# A nanobody against UPF0235 protein LCC11_36_59

Our target was UPF0235 protein LCC11_36_59, from Verrucomicrobiota: MAELNVRVIPNASRDEIVGWHAGALKIKTAVAPESGKANKAICALLAKHLGLPKRAVSVLRGQTNSQKCLLVEGLSEAELRERLGG

Our starting nanobody, numbered sequentially rather than by an antibody scheme: QVQLQESGGGLVQAGGSLRLSCAASGNISSINYMGWYRQAPGKEREFVAGIVGDRTNYADSVKGRFTISRDNAKNTVYLQMNSLKPEDTAVYYCAAVDGEERTAYWGQGTQVTVSS

Structure prediction before any mutation:
């Protein structure tokens, strides 16, 4: 189980894991920010990228903030870092 | 729509024990993960222990001293804290993650103070 800091940019043209900036993973999503849909979209995108079940990624903190902390189940901190190039 | 009620905090001498409880209520059918976090004065909030189904996870600083358990019938998670040290002094927070909404709910915290 691991924690992951992300920075989310909503209303992008497509969903995309951009890369690391200042210790947080920058993620773009096409989904509007006003509901939990954007949070679900970034969690699903990240789970797919990591090869994990859809339920493995959730928002732990920052549900209404562009800067979020995610919970990742099924990986250690070291494994998560390795898979994300961080 | 999910409420968490923490209890069991207090003042205890070093070497002593406390048991924290966190009861989840509301729309709890999709709660899968529950965990304990703590924040000491002037420090960042840190992970203590978590449970998903039968799987448990612990911070290195508490392994062998703390035990997380869950009563699914009561939707309650417990933290048994043994061999307490002054550095365990913190506000302890319960978190619960909704697997459908993919979001966490937090309790308001319970103070644990360990005196030497």
């Amino acid at each position: 189980m691991a924690e992951l800091n992300v920075r989310v940019i909503p209303n992008a043209s497509r969903d995309e894991i951009v890369g690391w900036h200042a210790g947080a993973l920058k993620i773009k999503t096409a989904v509007a920010p006003e509901s939990g849909k954007a949070n679900k979209a970034i969690c699903a995108l990240l789970a797919k990228h990591l090869g994990l079940p859809k339920r493995a990624v959730s928002v732990l903190r920052g549900q209404t903030n562009s800067q979020k902390c995610l919970l990742v189940e099924g990986l250690s901190e070291a494994e998560l870092r390795e898979r994300l190039g961080g | 729509q999910v409420q968490l009620q923490e209890s069991g905090g207090g003042l205890v001498q070093a070497g002593g024990s406390l048991r924290l409880s966190c009861a989840a209520s509301g729309n709890i059918s999709s709660i899968n993960y529950m965990g304990w976090y703590r924040q000491a004065p002037g420090k960042e909030r840190e992970f203590v222990a978590g449970i998903v189904g039968d799987r448990t996870n612990y911070a290195d600083s508490v392994k062998g001293r703390f035990t997380i358990s869950r009563d699914n019938a009561k939707n309650t998670v417990y933290l048994q804290m043994n061999s307490l040290k002054p550095e365990d002094t913190a506000v302890y927070y319960c978190a619960a993650v909704d697997g459908e909404e993919r979001t966490a709910y937090w309790g308001q915290g319970t103070q644990v103070t360990v005196s030497s």

Every structure and every effect on binding here was computed, not measured.

## 1. Val97→Ala

We began in CDR3, where Val97 only grazed the target's Ser58 and Leu71. With alanine there, recognition of the target was predicted to deteriorate sharply. No reliable pose emerged. Such light contacts hardly explained that, but the branched side chain may have supported the base of the loop.

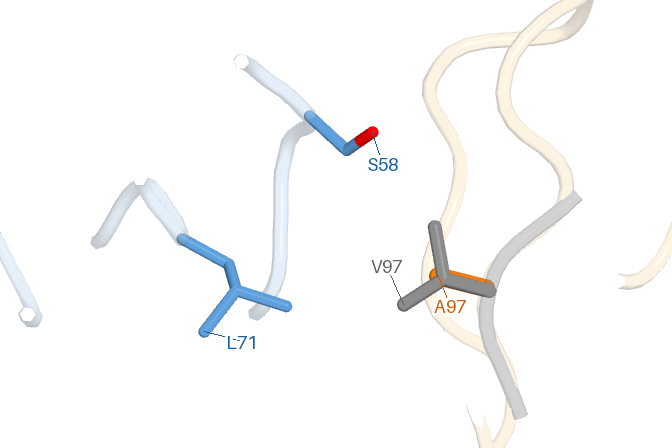
Val97→Ala overlaid on the earlier pose near target Ser58 and Leu71, with the old side chain gray, the new one orange and target residues blue. Only one of the repeated predictions is pictured each time, with dashes for its possible hydrogen bonds; the text follows the consensus of the predictions, so the two can differ.

## 2. Asn32→Ala

Over in CDR1, Asn32 brushed the target's Arg55 and Glu73. In terms of predicted binding, alanine was a step backward from the current lead. It made no lasting contact, probably lacking the reach and polarity for these charged neighbors.

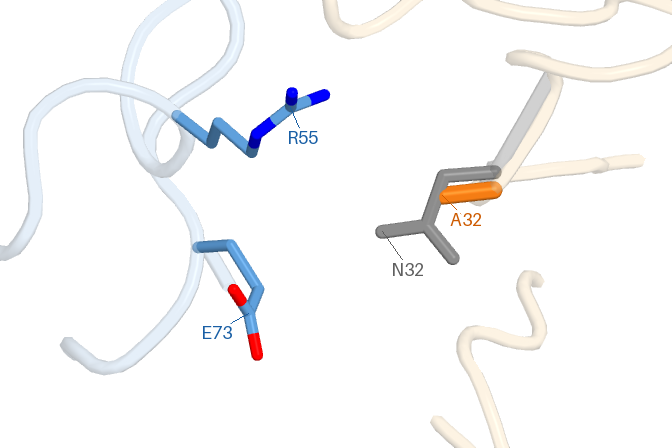
Asn32→Ala with target Arg55 and Glu73.

## 3. Tyr33→Phe/Arg102→Trp/Thr103→Ser

Tyr33, in CDR1, rested on the target's Met1 and Leu71. In CDR3, Arg102 lay against target Cys43, Lys54 and Ser58, hydrogen-bonded to the Lys54 backbone, and paired its own backbone with Val59. Thr103 hydrogen-bonded to target Gln63.

With all three changed, predicted binding was badly compromised. The complex had no convincing arrangement, and no single change could be blamed.

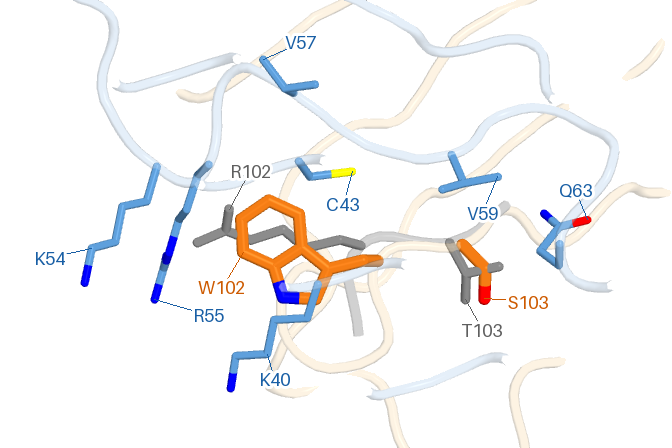
Arg102→Trp/Thr103→Ser with target Cys43, Lys54, Val59 and Gln63.

## 4. Arg102→Phe

Here Arg102 changed alone, at its site beside the target's Cys43, Lys54 and Ser58. The computed consequence for complex formation was a large loss, with no dependable pose. A phenyl ring offers packing surface, but it cannot donate a hydrogen bond to the target's backbone, which may have mattered.

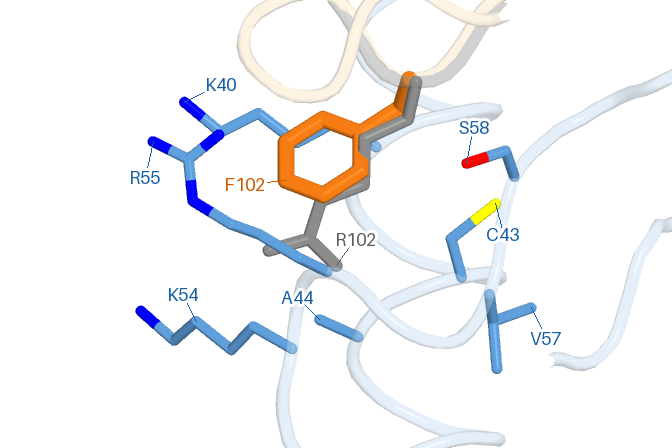
Arg102→Phe with target Cys43, Lys54 and Ser58.

## 5. Arg102→Gly

What about removing that side chain, which reached to target Lys54, and leaving only the backbone that paired with Val59? Predicted recognition deteriorated severely, and the binder found no clear placement. Backbone pairing alone was apparently insufficient, and glycine may also have loosened the loop.

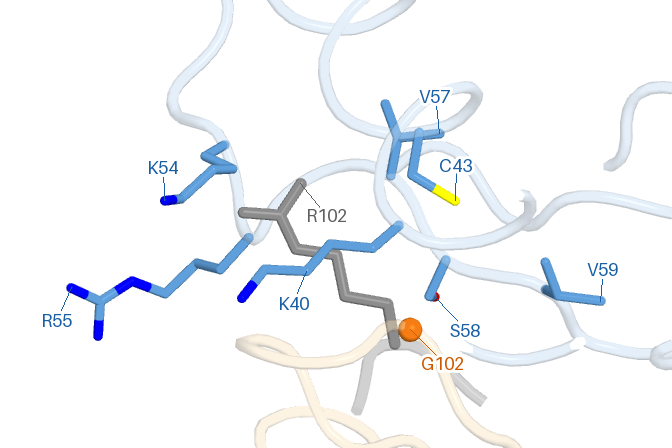
Arg102→Gly with target Cys43, Lys54 and Val59.

## 6. Thr103→Asp

Next door, Thr103 hydrogen-bonded to the target's Gln63. For predicted binding, aspartate fell behind the current lead. It kept that bond and even packed against Gln63, but the binder's Ala104 lost its backbone hydrogen bond to the same residue. The carboxylate may have disturbed the local geometry.

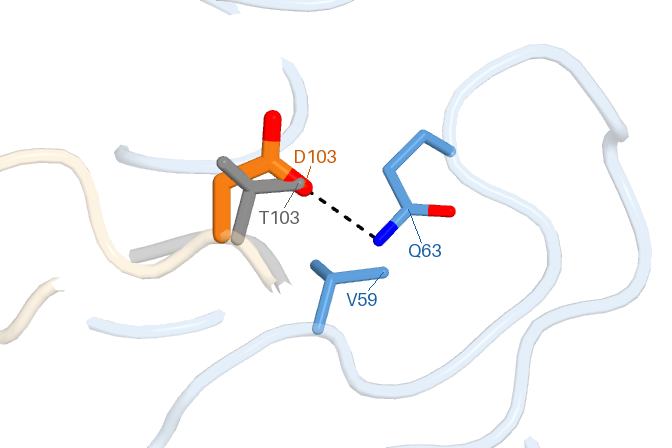
Thr103→Asp with target Val59 and Gln63.

## 7. Val97→Tyr

Back to Val97 and its faint contact with target Ser58 and Leu71, now with a larger replacement. Tyrosine was predicted to compromise binding heavily, leaving no trustworthy pose. Taken with alanine, this suggested a space suited to valine's size.

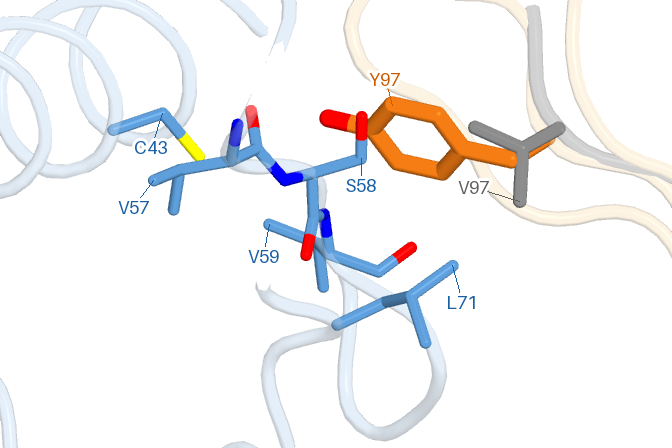
Val97→Tyr overlaid on the earlier pose near target Ser58, Val59 and Leu71.

## 8. Asn32→His

Recall that Asn32 only skimmed the target's Arg55 and Glu73. For complex formation, histidine brought a predicted gain, and this mutant became the current lead. His32 hydrogen-bonded to Glu73. Its ring probably placed a donor where asparagine could not hold one steadily and alanine had none.

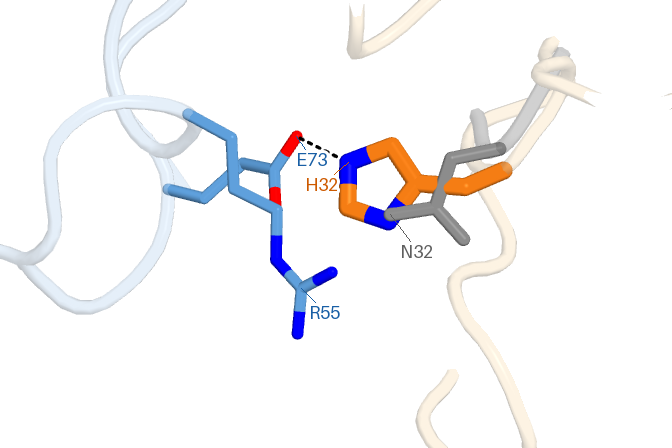
Asn32→His with target Arg55 and Glu73.

## 9. Thr103→Gln

With His32 in place, Thr103 still hydrogen-bonded to target Gln63. On the switch to glutamine, recognition was expected to deteriorate. Gln103 leaned on Gln63 without the hydrogen bond, perhaps because its amide sat too far out. New packing between the binder's Asn57 and target Met1 did not compensate.

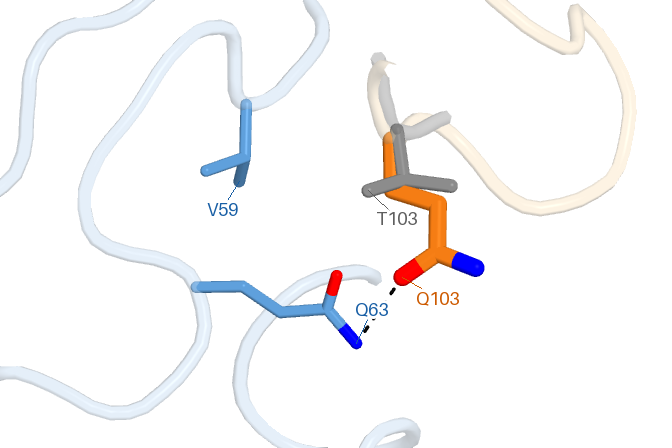
Thr103→Gln with target Val59 and Gln63.

## 10. Thr103→Ser

Now the same threonine, partner to target Gln63, lost just its methyl group. In predicted binding, serine was neither a gain nor a loss, so the current lead stood. The hydrogen bond survived, suggesting that a short side chain with a hydroxyl was what counted.

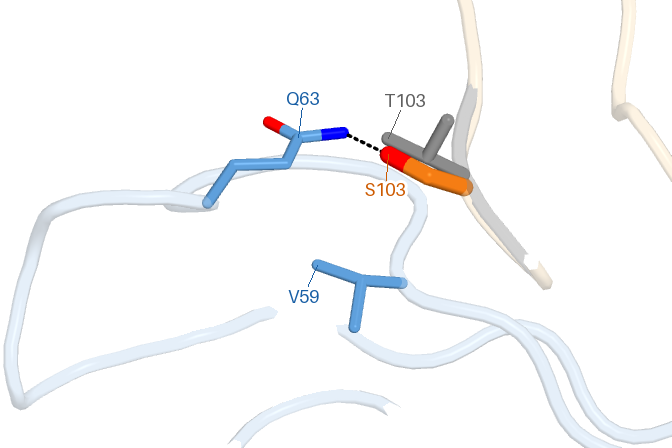
Thr103→Ser with target Val59 and Gln63.

## 11. Arg102→Glu

In the current lead, Arg102 touched target Lys54 and Ser58 and hydrogen-bonded to the backbones of Lys54 and Val59. Reversing its charge left predicted binding severely compromised, without a credible pose. You might expect an acid to suit the target's nearby lysines, but a carboxylate cannot donate to a backbone carbonyl and would likely be repelled by it.

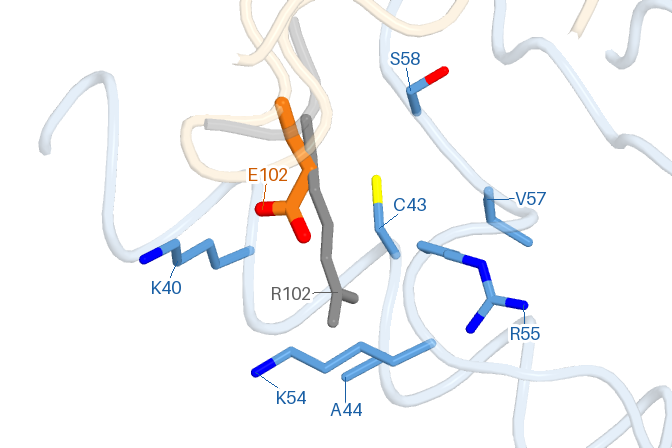
Arg102→Glu with target Lys40, Lys54, Arg55 and Ser58.

## 12. Ile28→Thr/Asp54→Ser/Arg102→Gly

The binder's Ile28, in CDR1, and Asp54, in CDR2, had no persistent contacts, while Arg102 engaged target Lys54, Ser58 and Val59. The predicted result for the complex was a heavy loss, with no settled pose. Glycine had done this alone before, so we learned little about the other changes.

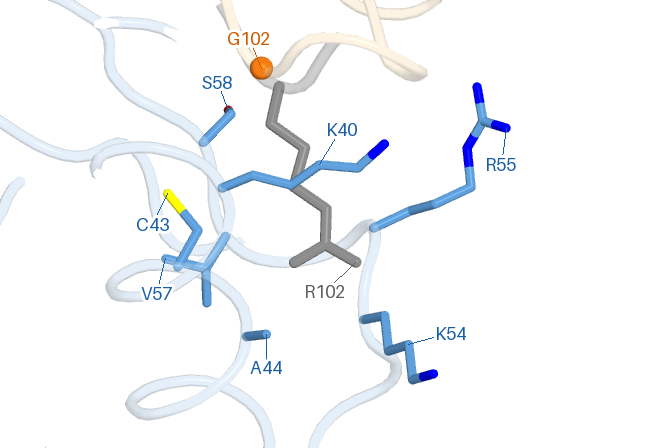
Arg102→Gly with target Cys43, Lys54 and Ser58.

## 13. Asp54→Ser/Asn57→Trp/Thr103→Ser

In the binder's CDR2, Asp54 stayed clear of the target and Asn57 just reached its Met1. Thr103 bonded to target Gln63. With these changes, recognition was predicted to improve, and all three were carried forward.

Trp57 packed against Met1, Ser103 kept its hydrogen bond and Ser54 made no steady contact, while the binder's Glu101 lost a salt bridge to target Lys40. Since Ser103 alone had been neutral, an indole against methionine was the likeliest explanation, though no mutant isolated it.

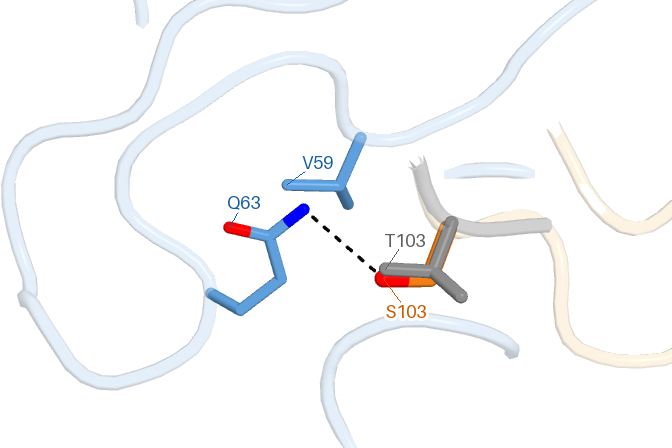
Thr103→Ser with target Val59 and Gln63.

## 14. Val97→Ala

In this new background, Val97 still grazed target Ser58 and Leu71. Alanine was a step down from the current lead in predicted binding, though this time a pose held.

Ala97 kept those light contacts. His32 gained packing on target Glu73 and a hydrogen bond to the Arg55 backbone, and Glu101 regained its salt bridge, but Arg102 came away from target Ser58. So added contacts did not ensure a better design, and valine again seemed to support the loop.

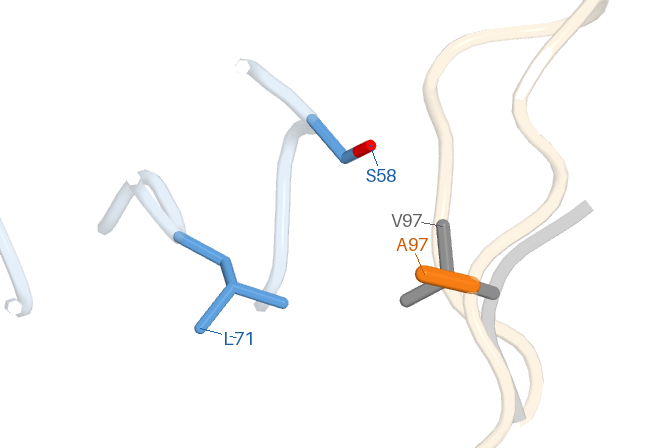
Val97→Ala with target Ser58 and Leu71.

## 15. Ser30→Arg/Tyr33→Glu/Arg102→Gln

Ser30, in CDR1, had no regular partner, and Tyr33 covered target Met1 and Leu71. Arg102 now only rested on target Ser58 and paired with the Val59 backbone. Together, the changes were predicted to compromise binding greatly, and no reliable pose remained. Putting a charge against hydrophobic residues was a plausible cause, but the three effects could not be separated.

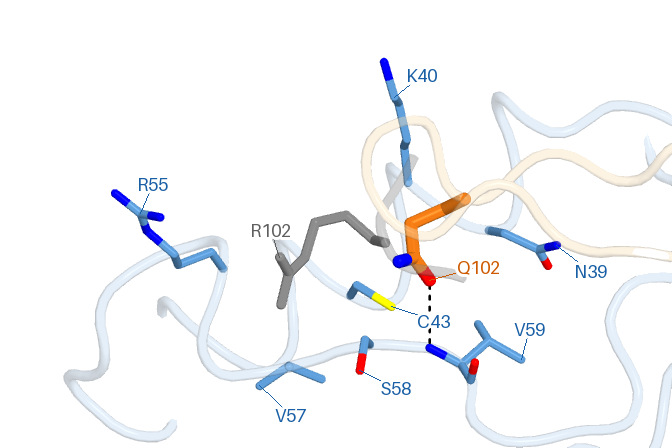
Arg102→Gln with target Cys43, Ser58 and Val59.

## 16. Arg102→Asn

Again we had Arg102, on target Ser58 and paired with Val59. For complex formation, asparagine meant a computed gain, and it joined the current lead.

Asn102 kept those contacts, packed on target Cys43, and hydrogen-bonded to the backbones of target Lys54 and Val57. The binder's Val52 also settled against target Glu73. The compact amide probably fitted this exposed backbone better than arginine did, while supplying the donor that phenylalanine, glycine and glutamate lacked.

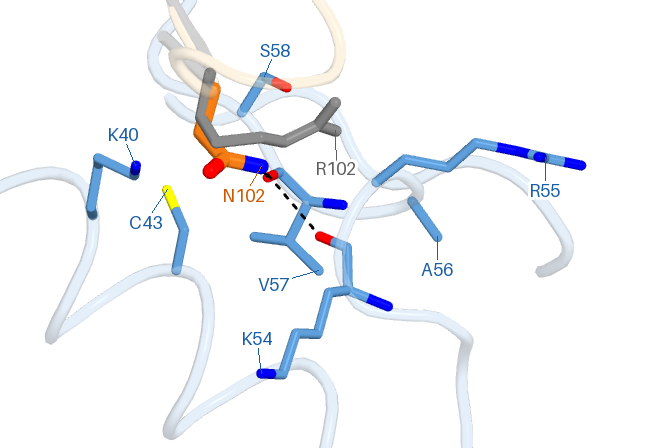
Arg102→Asn with target Cys43, Lys54, Val57 and Ser58.

## 17. Trp57→Met/Glu100→Gln/Asn102→Asp

The binder's Trp57 lay on target Met1, and the backbone of Glu100, in CDR3, hydrogen-bonded to target Lys40. Asn102 held the backbones of target Lys54, Val57 and Val59. With all three replaced, predicted recognition deteriorated drastically, leaving no convincing pose. Aspartate keeps asparagine's shape but loses its donor, so it was a natural suspect, although the other changes may have contributed.

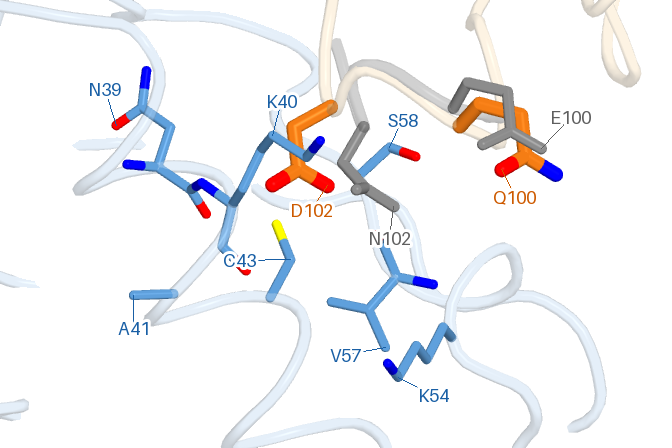
Glu100→Gln/Asn102→Asp overlaid on the earlier pose near target Lys40, Lys54 and Val57.

## 18. Ala104→Tyr

Ala104, in CDR3, sat against target Leu60, with its backbone hydrogen-bonded to Val59 and Gln63. In modelled binding, tyrosine was a long step backward from the current lead, and no clear pose formed. A large ring probably could not fit where the backbones approached so closely.

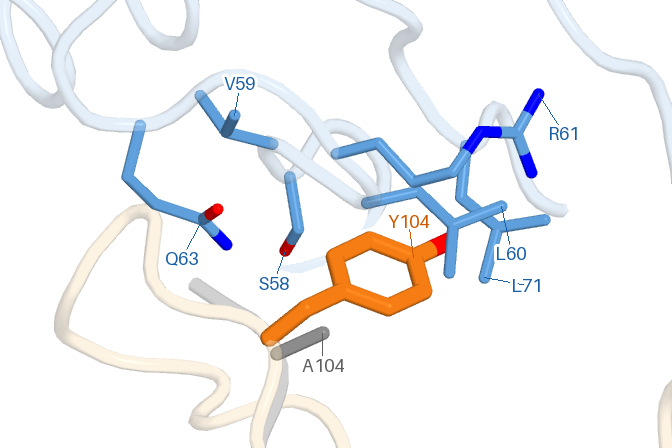
Ala104→Tyr overlaid on the earlier pose near target Val59, Leu60 and Gln63.

## The final design

The best design overall was mutant 16, carrying Asn32→His/Asp54→Ser/Asn57→Trp/Arg102→Asn/Thr103→Ser. It had a confident modelled interface and was predicted to bind far better than the start.

Its sequence was: QVQLQESGGGLVQAGGSLRLSCAASGNISSIHYMGWYRQAPGKEREFVAGIVGSRTWYADSVKGRFTISRDNAKNTVYLQMNSLKPEDTAVYYCAAVDGEENSAYWGQGTQVTVSS

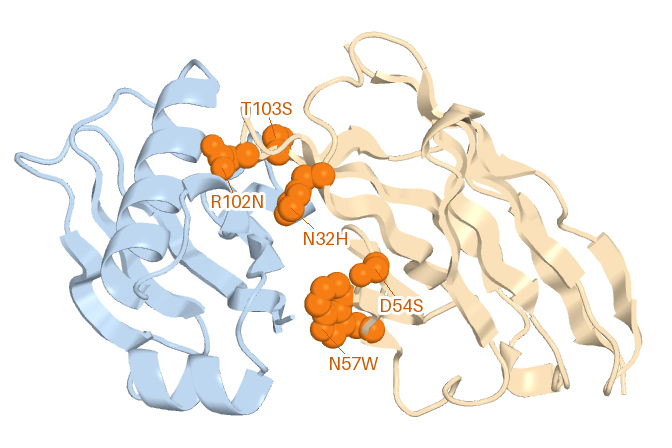
The whole final complex, with the target pale blue, the binder pale orange and side chains that differ from the start as orange spheres.

So what did this target want? The predictions favored a CDR3 laid along its strand from Val57 to Arg61, with binder residues 102 and 104 pairing with the Val59 backbone. They preferred a compact amide donor at 102, a short hydroxyl side chain at 103 for target Gln63, little bulk at 104, and valine at 97.

Around that core, they favored histidine at binder position 32 for target Glu73, and probably tryptophan at 57 for target Met1. The binder's Tyr33 covered target Met1 and Leu71, while framework Tyr37 and Trp106 packed on Leu60, though none of these was tested alone.

The predictions argued against phenylalanine, glycine or an acid at 102, aspartate or glutamine at 103, tyrosine at 97 or 104, and trimming 32 or 97 to alanine.